Biochemist: The target is a bacterial esterase: MPHVENDGVKIYYDSYGEGVPIVFLHPFSTNGGIWYFQTFPFAQTNHVIVIDHRGHGRSDKPATGYSIMEHADDVVAVLDALKVDRAVFVGNSIGGMIAMQLNLDHPQRVIGNLILSSGTGLGEGMPPEAGAAFQNDYIGAFGGLLEGAVSARSKRERPEILAVMKAHFSVPSNFPKHVFDAATADPNGVFAWNIKDRLSSIQAPTLVVAGEEDLATTVANNQLLADNIPGAELRVIKDVGHFYQLERPSEFNELLRGFVARVAREASLVS

The starting binder is a nanobody: QVQLVESGGGLVQPGRSLRLSCAASGYISFILFEAWYRQAPGKQRELVASIVPGSLLKYADSVKGRFTISRDNGKNTVYLQMNSLKPEDTAVYYCNVNGKNYWGQGTQVTVSS

Folding the sequences together gives this model.
Amino acid sequence: MPHVENDGVKIYYDSYGEGVPIVFLHPFSTNGGIWYFQTFPFAQTNHVIVIDHRGHGRSDKPATGYSIMEHADDVVAVLDALKVDRAVFVGNSIGGMIAMQLNLDHPQRVIGNLILSSGTGLGEGMPPEAGAAFQNDYIGAFGGLLEGAVSARSKRERPEILAVMKAHFSVPSNFPKHVFDAATADPNGVFAWNIKDRLSSIQAPTLVVAGEEDLATTVANNQLLADNIPGAELRVIKDVGHFYQLERPSEFNELLRGFVARVAREASLVS
Amino acid sequence: QVQLVESGGGLVQPGRSLRLSCAASGYISFILFEAWYRQAPGKQRELVASIVPGSLLKYADSVKGRFTISRDNGKNTVYLQMNSLKPEDTAVYYCNVNGKNYWGQGTQVTVSS
């Protein structure tokens, strides 16, 4: 029931609350559950929309079609099904890429963007050497990437974060290997998608947020976004890695609440 | 722009050690592969050592047991510790991030008595 079909692919979404719409877009290999600490608190004051990307969670997992553009089209299909005209987009990692692509394809649907720990692509896809490592020991290689993605403080104080993240990509019903293979090989997918030269076309208010200790998408990755998106602000967060919404949920929620209030006010002031 | 700067090369006698450093600056999206390559005069560039996520390390057969690749995350720097150097290790050493995407300028290592 909480699915929309886009080009034969069923996309799962959750919808809660009323008010200014906020769309949450999860990182690669996870699902909408990554927004656990945001969903309920924000549903008290906002229309919260949480999407499982194609290939993830409760959405269909086609054999092909994992470009960032296809992901962005899925989001639009969800908005249309909910009769939501415009929303604030909150995207983590690939979710940030999806939000940026949506800004290029459907700027009229965007109130504002919070881009968390993201970037614009490697330009040429998965390096063959990294691909070989993932084929040889998928769980070990992905687990190693996540070790560099969580801050030292969070690893010490919140050891459950790594366990939770590992569970997401270790469960085939959530994220099967064929999706990893197809998405990383897609010429416009998570590792190849690159809009560096089109970032200046993103006009909606944008806040870029980076974890100081994020080795998956570095401060430099996020600085490039902030430098090239007109009017964008960069916020670098101490003692945080790739998953600010999990590592420091209260602080992230305060930042997000302030951003949503600001961009909602700006949108109300424009006839 | 990404800039990779190698340092630590030089002229050394056989049997000695050198430590190469590669410092990365600028905009890099996803670090999935870091490596040291070398190119001797008239030869093709060859992989010396690499790191991929999950601590999967690879070494060329000619350097196994003598060379060690490592990363200092706090300094965003990749190292190549080269012990028991031989004349055949003489080459320009290049660091690389993510295969074809980002290369350094290279640092000369010369091993001769």
């Amino acid at each position: 029931m909480p699915h929309v079909e886009n080009d034969g692919v069923k996309i799962y979404y959750d919808s809660y609350g009323e008010g200014v719409p906020i769309v949450f877009l999860h990182p690669f290999s996870t699902n909408g559950g990554i927004w656990y600490f945001q969903t309920f608190p924000f549903a008290q004051t906002n229309h919260v929309i949480v999407i499982d990307h194609r290939g993830h969670g409760r959405s269909d997992k086609p054999a092909t079609g994992y470009s960032i553009m296809e992901h962005a089209d899925d989001v639009v299909a969800v908005l249309d099904a909910l009769k939501v005209d415009r929303a604030v987009f909150v995207g983590n990692s690939i979710g940030g890429m999806i939000a940026m692509q949506l800004n290029l394809d459907h700027p009229q649907r965007v109130i504002g963007n919070l881009i968390l720990s993201s970037g614009t692509g490697l330009g040429e896809g998965m390096p063959p050497e990294a691909g070989a490592a993932f084929q040889n020991d998928y769980i070990g290689a992905f687990g190693g990437l996540l070790e560099g993605a969580v801050s030292a403080r969070s690893k010490r104080e919140r050891p459950e974060i790594l366990a939770v993240m590992k569970a997401h990509f270790s469960v085939p019903s959530n994220f099967p290997k064929h999706v990893f293979d197809a998405a990383t090989a897609d010429p416009n997918g998570v590792f190849a998608w690159n809009i560096k030269d089109r970032l200046s076309s993103i006009q909606a208010p944008t806040l870029v947020v980076a974890g100081e200790e994020d080795l998956a998408t570095t401060v430099a990755n996020n600085q490039l976004l902030a430098d090239n998106i007109p009017g964008a602000e960069l916020r670098v967060i101490k003692d945080v890695g790739h998953f600010y919404q999990l590592e420091r949920p209260s602080e992230f929620n305060e930042l997000l609440r302030g951003f949503v209030a600001r961009v909602a006010r700006e949108a109300s002031l424009v006839s | 722009q990404v800039q990779l700067v190698e340092s630590g090369g030089g002229l050394v006698q056989p049997g000695r050690s050198l430590r190469l450093s590669c410092a990365a600056s600028g905009y890099i999206s996803f670090i999935l592969f870091e490596a040291w390559y070398r190119q001797a005069p008239g030869k093709q560039r060859e992989l010396v050592a690499s790191i991929v996520p999950g601590s999967l390390l690879k070494y060329a057969d000619s350097v196994k047991g003598r060379f060690t690749i490592s990363r200092d995350n706090g300094k965003n720097t990749v190292y190549l510790q080269m012990n028991s150097l031989k004349p055949e290790d003489t080459a320009v050493y290049y660091c690389n991030v993510n295969g074809k995407n980002y290369w350094g300028q290279g640092t000369q290592v010369t091993v001769s008595s």

Where do they meet?

Structural biologist: Numbering each chain sequentially, without an antibody scheme, the site spans target loops carrying Leu122, Pro127 and Leu215 and helices carrying Glu129, Leu145 and Asn221. Every structure and binding effect here is computed, not measured.

Biochemist: The first variant combines S29A, L32M and N98G. Binder Ser29 hydrogen-bonds to the target's Thr120 backbone, Leu32 rests on target Pro127 and Phe191, and Asn98 on target Leu122 and Pro127. Would binding be unaffected?

Structural biologist: No, it is predicted to drop, so the starting design remains our template, the best so far. No reliable pose emerges, and the three swaps can't be judged separately.

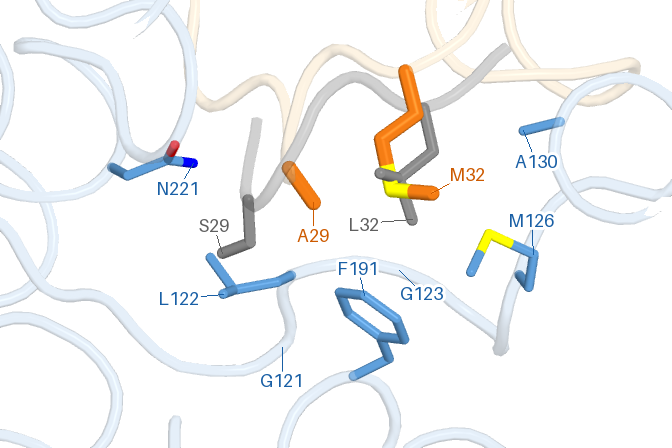
L32M and S29A near target Gly121, Met126 and Phe191, with old side chains gray, new ones orange and target residues blue. The close-ups each come from a single predicted structure, whose polar contacts are dashed; a bond that most other predictions lack is treated as absent in the text.

Biochemist: Binder Gly54, in CDR2, grazes target Gly140, Ala141, Gly144 and Leu145. Does G54S bind less well than the template?

Structural biologist: No, about as well in the prediction, and the template stays. The serine can't be placed with confidence, but so small an addition may change little.

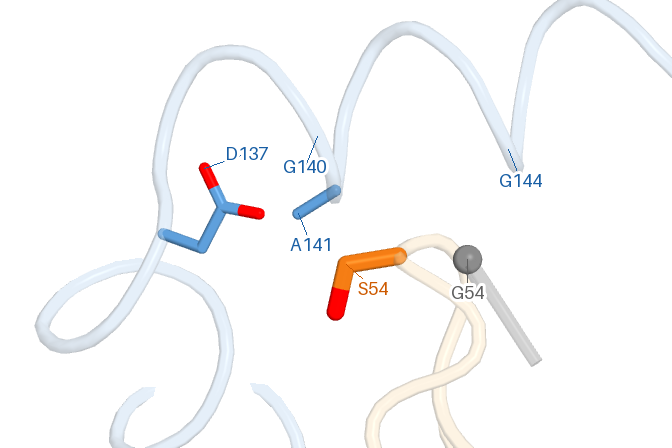
G54S beside target Gly140, Ala141 and Gly144.

Biochemist: Next come F33Y, V52I and G54K. Besides Gly54's light contacts, binder Phe33 lies against target Glu129, and Val52 against target Ala133. Better, worse or tie?

Structural biologist: A predicted tie, so none is kept. Tyr33 still meets target Glu129, Ile52 meets target Ala130, and Lys54 leans on target Gly144. The first two swaps are conservative and probably offer much the same surface.

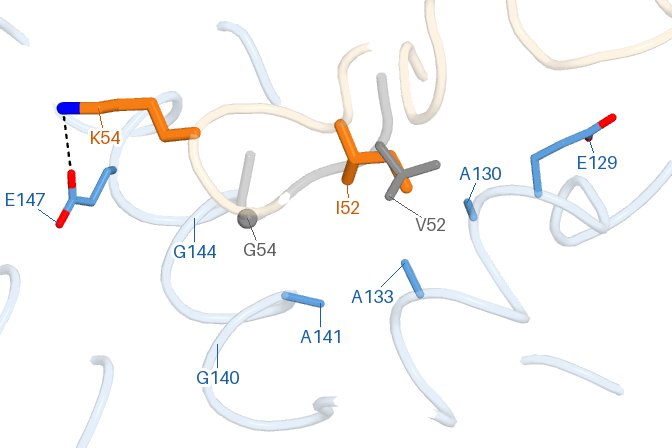
V52I and G54K with target Ala130, Ala133 and Gly144.

Biochemist: S29H replaces the CDR1 serine that bonds to target Thr120 and touches Gly121. Does affinity improve?

Structural biologist: No, computed affinity is steady, and serine stays. His29 contacts target Met97 and Gly121. Binder Tyr27 takes over the bond to the target's Thr120 backbone but gives up one to target Asp227, so gains and losses may cancel.

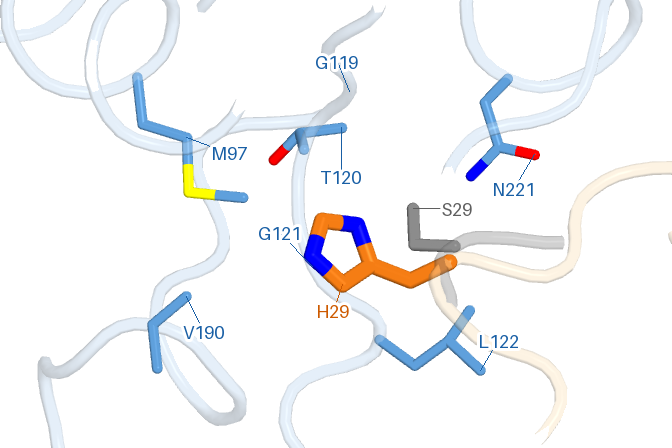
S29H among target Met97, Thr120 and Gly121.

Biochemist: Binder Leu56, in CDR2, only brushes target Ala133. Does L56I make the nanobody stickier?

Structural biologist: Yes, it is predicted to be stickier, and this becomes the template. Ile56 has no lasting target contact, so the contacts don't explain the gain. Branching closer to the backbone might steady the loop.

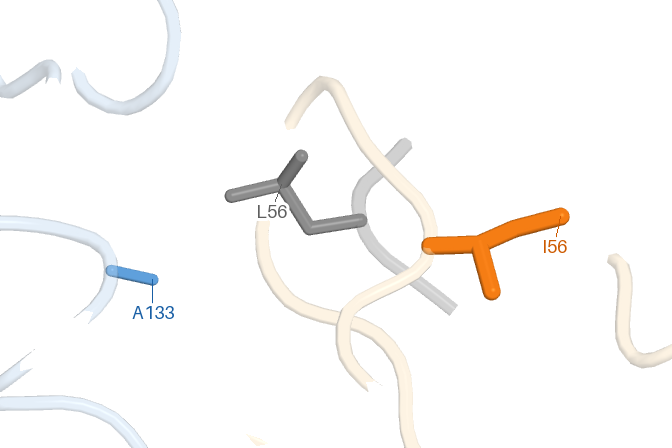
L56I near target Ala133.

Biochemist: Now take G26R, L32E and L57I. Binder Gly26 skims target Thr218 and Ala220, Leu32 sits against target Met126, Pro127 and Phe191, and Leu57 against target Ala133. Is it true that binding wouldn't change?

Structural biologist: No, predicted binding falls sharply, and the swaps are dropped. The pose is uncertain. Burying glutamate's charge among nonpolar side chains is a plausible cost, though the other swaps may contribute.

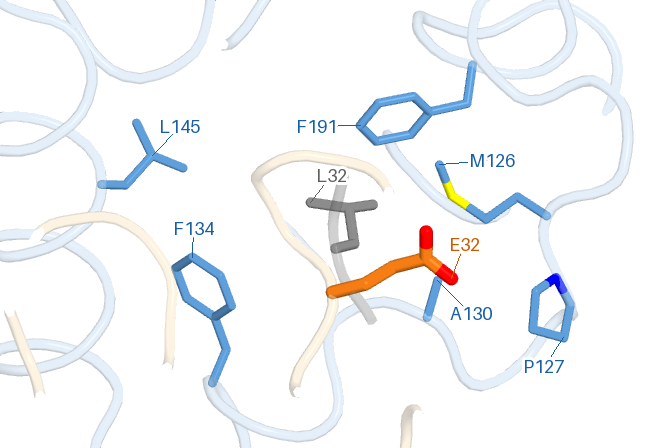
L32E facing target Met126, Pro127 and Phe191.

Biochemist: Binder Phe33 touches target Glu129, Val52 touches target Ala130 and Ala133, and Leu57 shares that last alanine. Does a variant with F33M, V52I and L57F bind less well?

Structural biologist: Yes, less well by prediction, so the template holds. There is no dependable structure to inspect. All three positions stay hydrophobic, which suggests that shape matters somewhere among them.

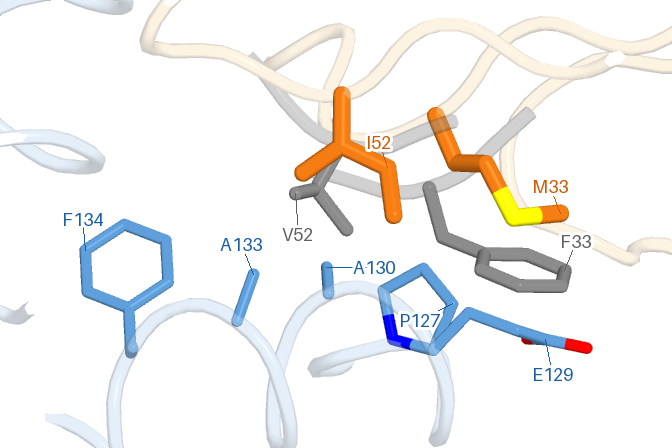
V52I and F33M near target Glu129, Ala130 and Ala133.

Biochemist: Binder Gly99, in CDR3, just reaches target Glu129. Would you call G99H better, worse or a tie?

Structural biologist: Far worse, as modelled, so glycine stays. No convincing pose results, and that faint contact hardly explains the loss. The loop may need glycine's small size or its unusual backbone angles.

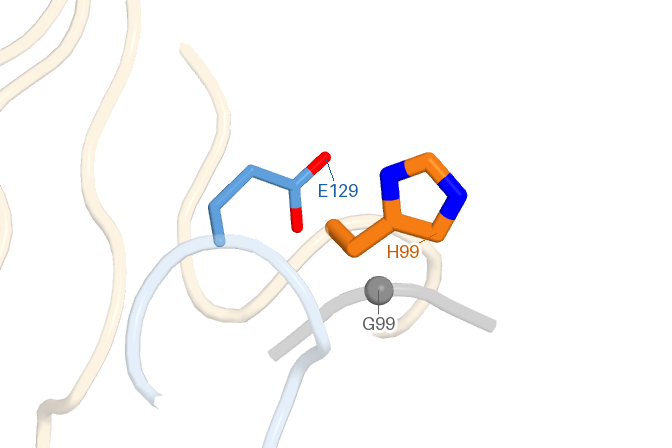
G99H beside target Glu129.

Biochemist: In the template, CDR1's Ile28 lightly touches target Thr218 and Asn221. Tell me whether I28L improves affinity.

Structural biologist: No, expected affinity is level, and isoleucine remains. Leu28 hydrogen-bonds through its backbone to target Asn221, as Ile28 does in the starting design. Either side chain presumably allows that bond.

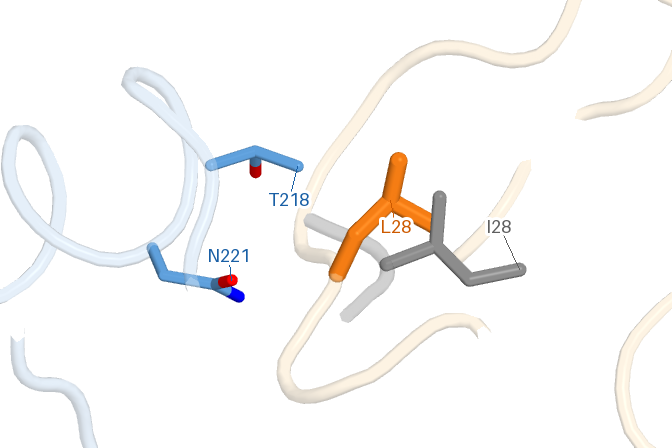
I28L with target Thr218 and Asn221.

Biochemist: P53V, G54F and S55T change three neighbors in CDR2. Pro53 rests on target Gly144 and Leu145, Gly54 grazes target Gly140 and Gly144, and Ser55 has no consistent partner. Is this variant stickier?

Structural biologist: Yes, much stickier in the prediction, and it becomes the template. Val53 contacts target Ala130, Phe134 and Leu145. Phe54 spreads across target Leu145, Gly148, Ala149, Leu215 and Ala216, while Thr55 meets target Gly144. Glycine and alanine leave a helix surface shallow, which probably lets a flat ring settle close and bury the neighboring leucines.

The pose also shifts. Binder Tyr27 gains hydrogen bonds to target Thr120 and Asn221, and Ile28 one to target Thr218, while binder Phe30 and Leu32 lose some packing. The credit belongs to the three swaps together.

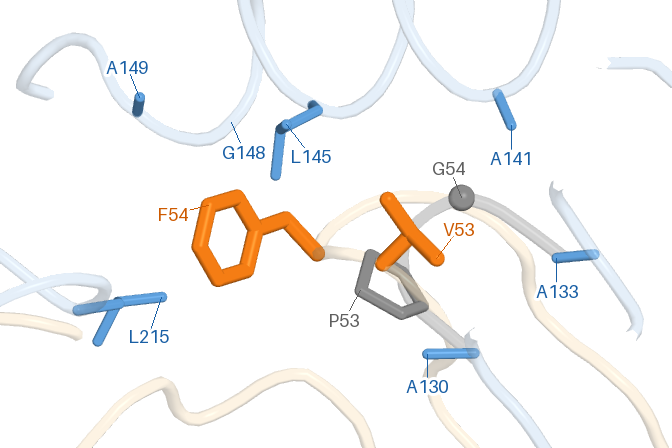
P53V and G54F among target Ala130, Leu145, Gly148 and Leu215.

Biochemist: Binder Asn98, in CDR3, lies against target Pro127. Would N98K leave binding as it is?

Structural biologist: No, predicted binding rises, and lysine joins the template. Lys98 itself only skims target Leu122 and Pro127. Elsewhere, binder Phe30 gains a backbone-to-backbone hydrogen bond with target Leu215, Phe33 reaches target Pro127, and Val52 reaches target Glu129, although Tyr27 loses its bond to target Asn221. The benefit may be indirect, through how the loops sit.

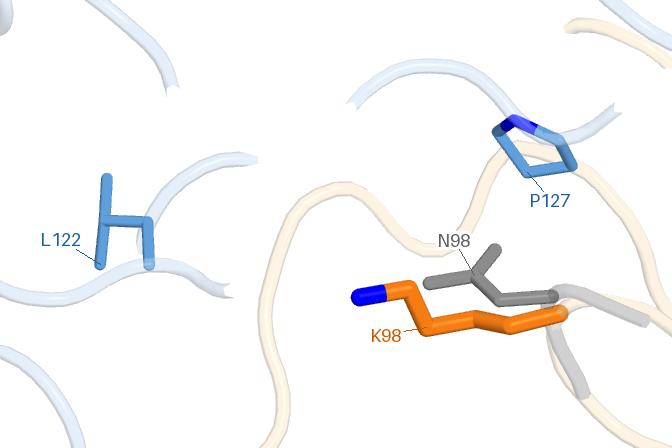
N98K near target Leu122 and Pro127.

Biochemist: Consider I31V, F54S and G99K. Binder Ile31 touches target Leu215 and pairs with its backbone, Phe54 covers the patch around target Gly148, and Gly99 has no stable contact. Is binding weaker than the template's?

Structural biologist: Yes, it is computed to be far weaker, with no trustworthy pose, so nothing carries forward. Serine would cover much less than the ring, and replacing Gly99 already looks costly on its own. Either could contribute, as could the shorter valine.

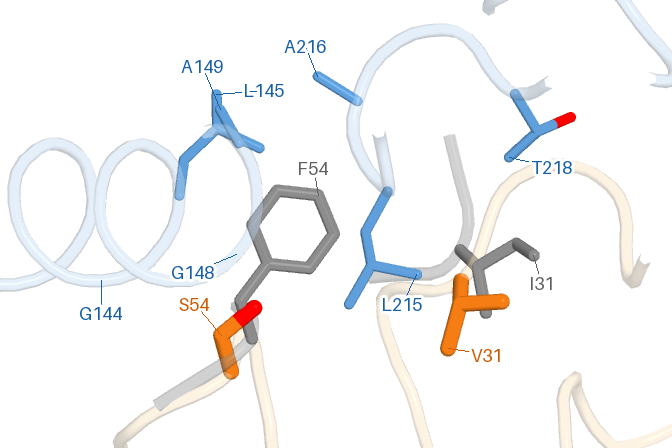
F54S and I31V with target Leu145, Gly148 and Leu215.

Biochemist: Y27M, S29R and F33L all fall in CDR1. Tyr27 bonds to the target's Thr120 backbone and lies along its Ala220, Asn221 and Leu224. Ser29 bonds to the target's Leu122 backbone, and Phe33 covers target Pro127 and Glu129. Better, worse or tie?

Structural biologist: Much worse by prediction, and the template is unchanged. The new contacts are uncertain. Losing two rings could remove packing, and arginine could crowd serine's place, though histidine's earlier tie there argues against blaming size alone.

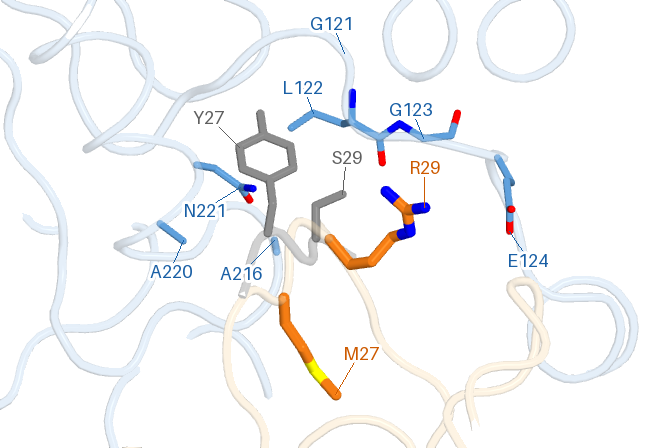
Y27M and S29R laid onto the template's pose, near target Leu122, Ala220 and Asn221.

Biochemist: Y27N, F33A and F54V replace the binder's rings lying on target Leu224, Pro127 and Leu145, respectively. Does affinity go up?

Structural biologist: No, predicted affinity drops steeply, so the rings stay. Asn27 hydrogen-bonds to target Asn221 but lacks tyrosine's packing. Ala33 still touches target Pro127 and Glu129, whereas Val54 keeps only target Gly148. Binder Ile28 also loses its bond to target Asn221. The smaller side chains probably bury too little surface, though no single swap can be blamed.

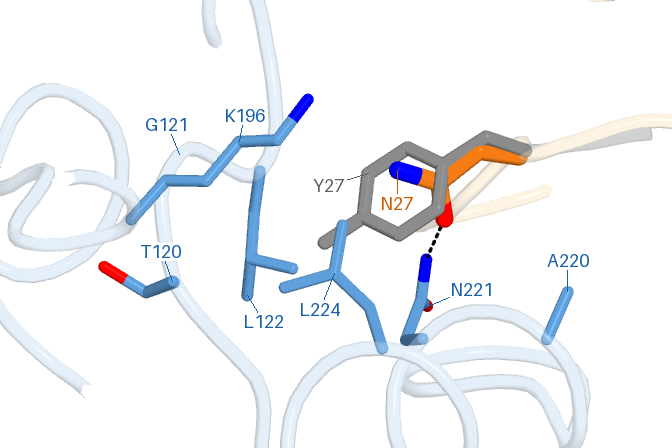
Y27N among target Thr120, Ala220, Asn221 and Leu224.

Biochemist: Binder Leu32 nestles against target Met126, Pro127 and Ala130. Does L32R make it stickier?

Structural biologist: No, it is modelled as far less sticky, and leucine is retained. No clear pose emerges, but a long, charged side chain probably suits this nonpolar patch poorly. That fits the loss in the glutamate-bearing variant, and the methionine-bearing one also fares worse, so leucine's shape may matter too.

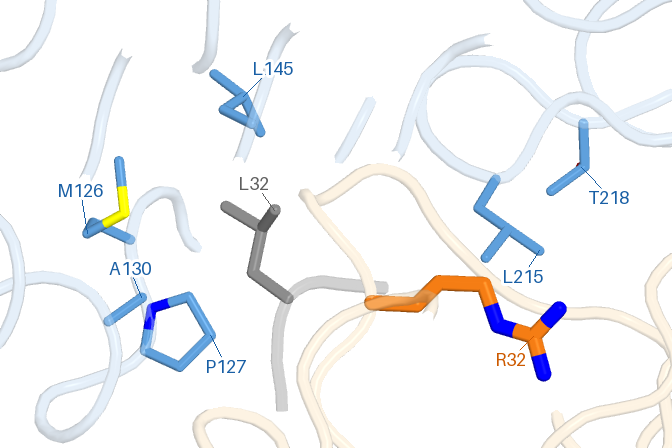
L32R laid onto the template's pose, near target Met126, Pro127 and Ala130.

Biochemist: Which design comes out best overall?

Structural biologist: The one carrying P53V, G54F, S55T, L56I and N98K: QVQLVESGGGLVQPGRSLRLSCAASGYISFILFEAWYRQAPGKQRELVASIVVFTILKYADSVKGRFTISRDNGKNTVYLQMNSLKPEDTAVYYCNVKGKNYWGQGTQVTVSS

It is predicted to bind far better than the starting nanobody, with moderate confidence in the modelled interface.

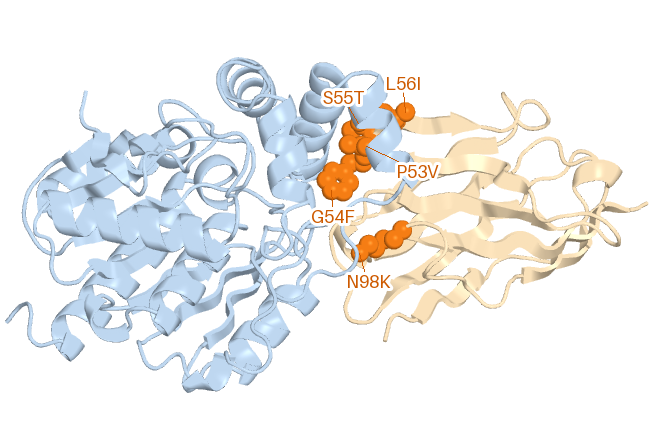
The final complex, with the target pale blue, the binder pale orange and side chains that differ from the start as orange spheres.

Biochemist: What does this target want from a binder?

Structural biologist: The predictions favor nonpolar packing supported by backbone hydrogen bonds. In CDR2, that means Val53, Phe54 and Thr55 as a set, with the aromatic ring between target Leu145 and Leu215. In CDR1, they favor Tyr27 for both packing and hydrogen bonding, a nonpolar Leu32 and an aromatic residue at 33, while binder Phe30 and Ile31 pair with the backbone around target Leu215. The binder's Ile56 and Lys98 appear to help indirectly.

They argue against charge at binder position 32, bulk in place of Gly99, and stripping several interface rings at once.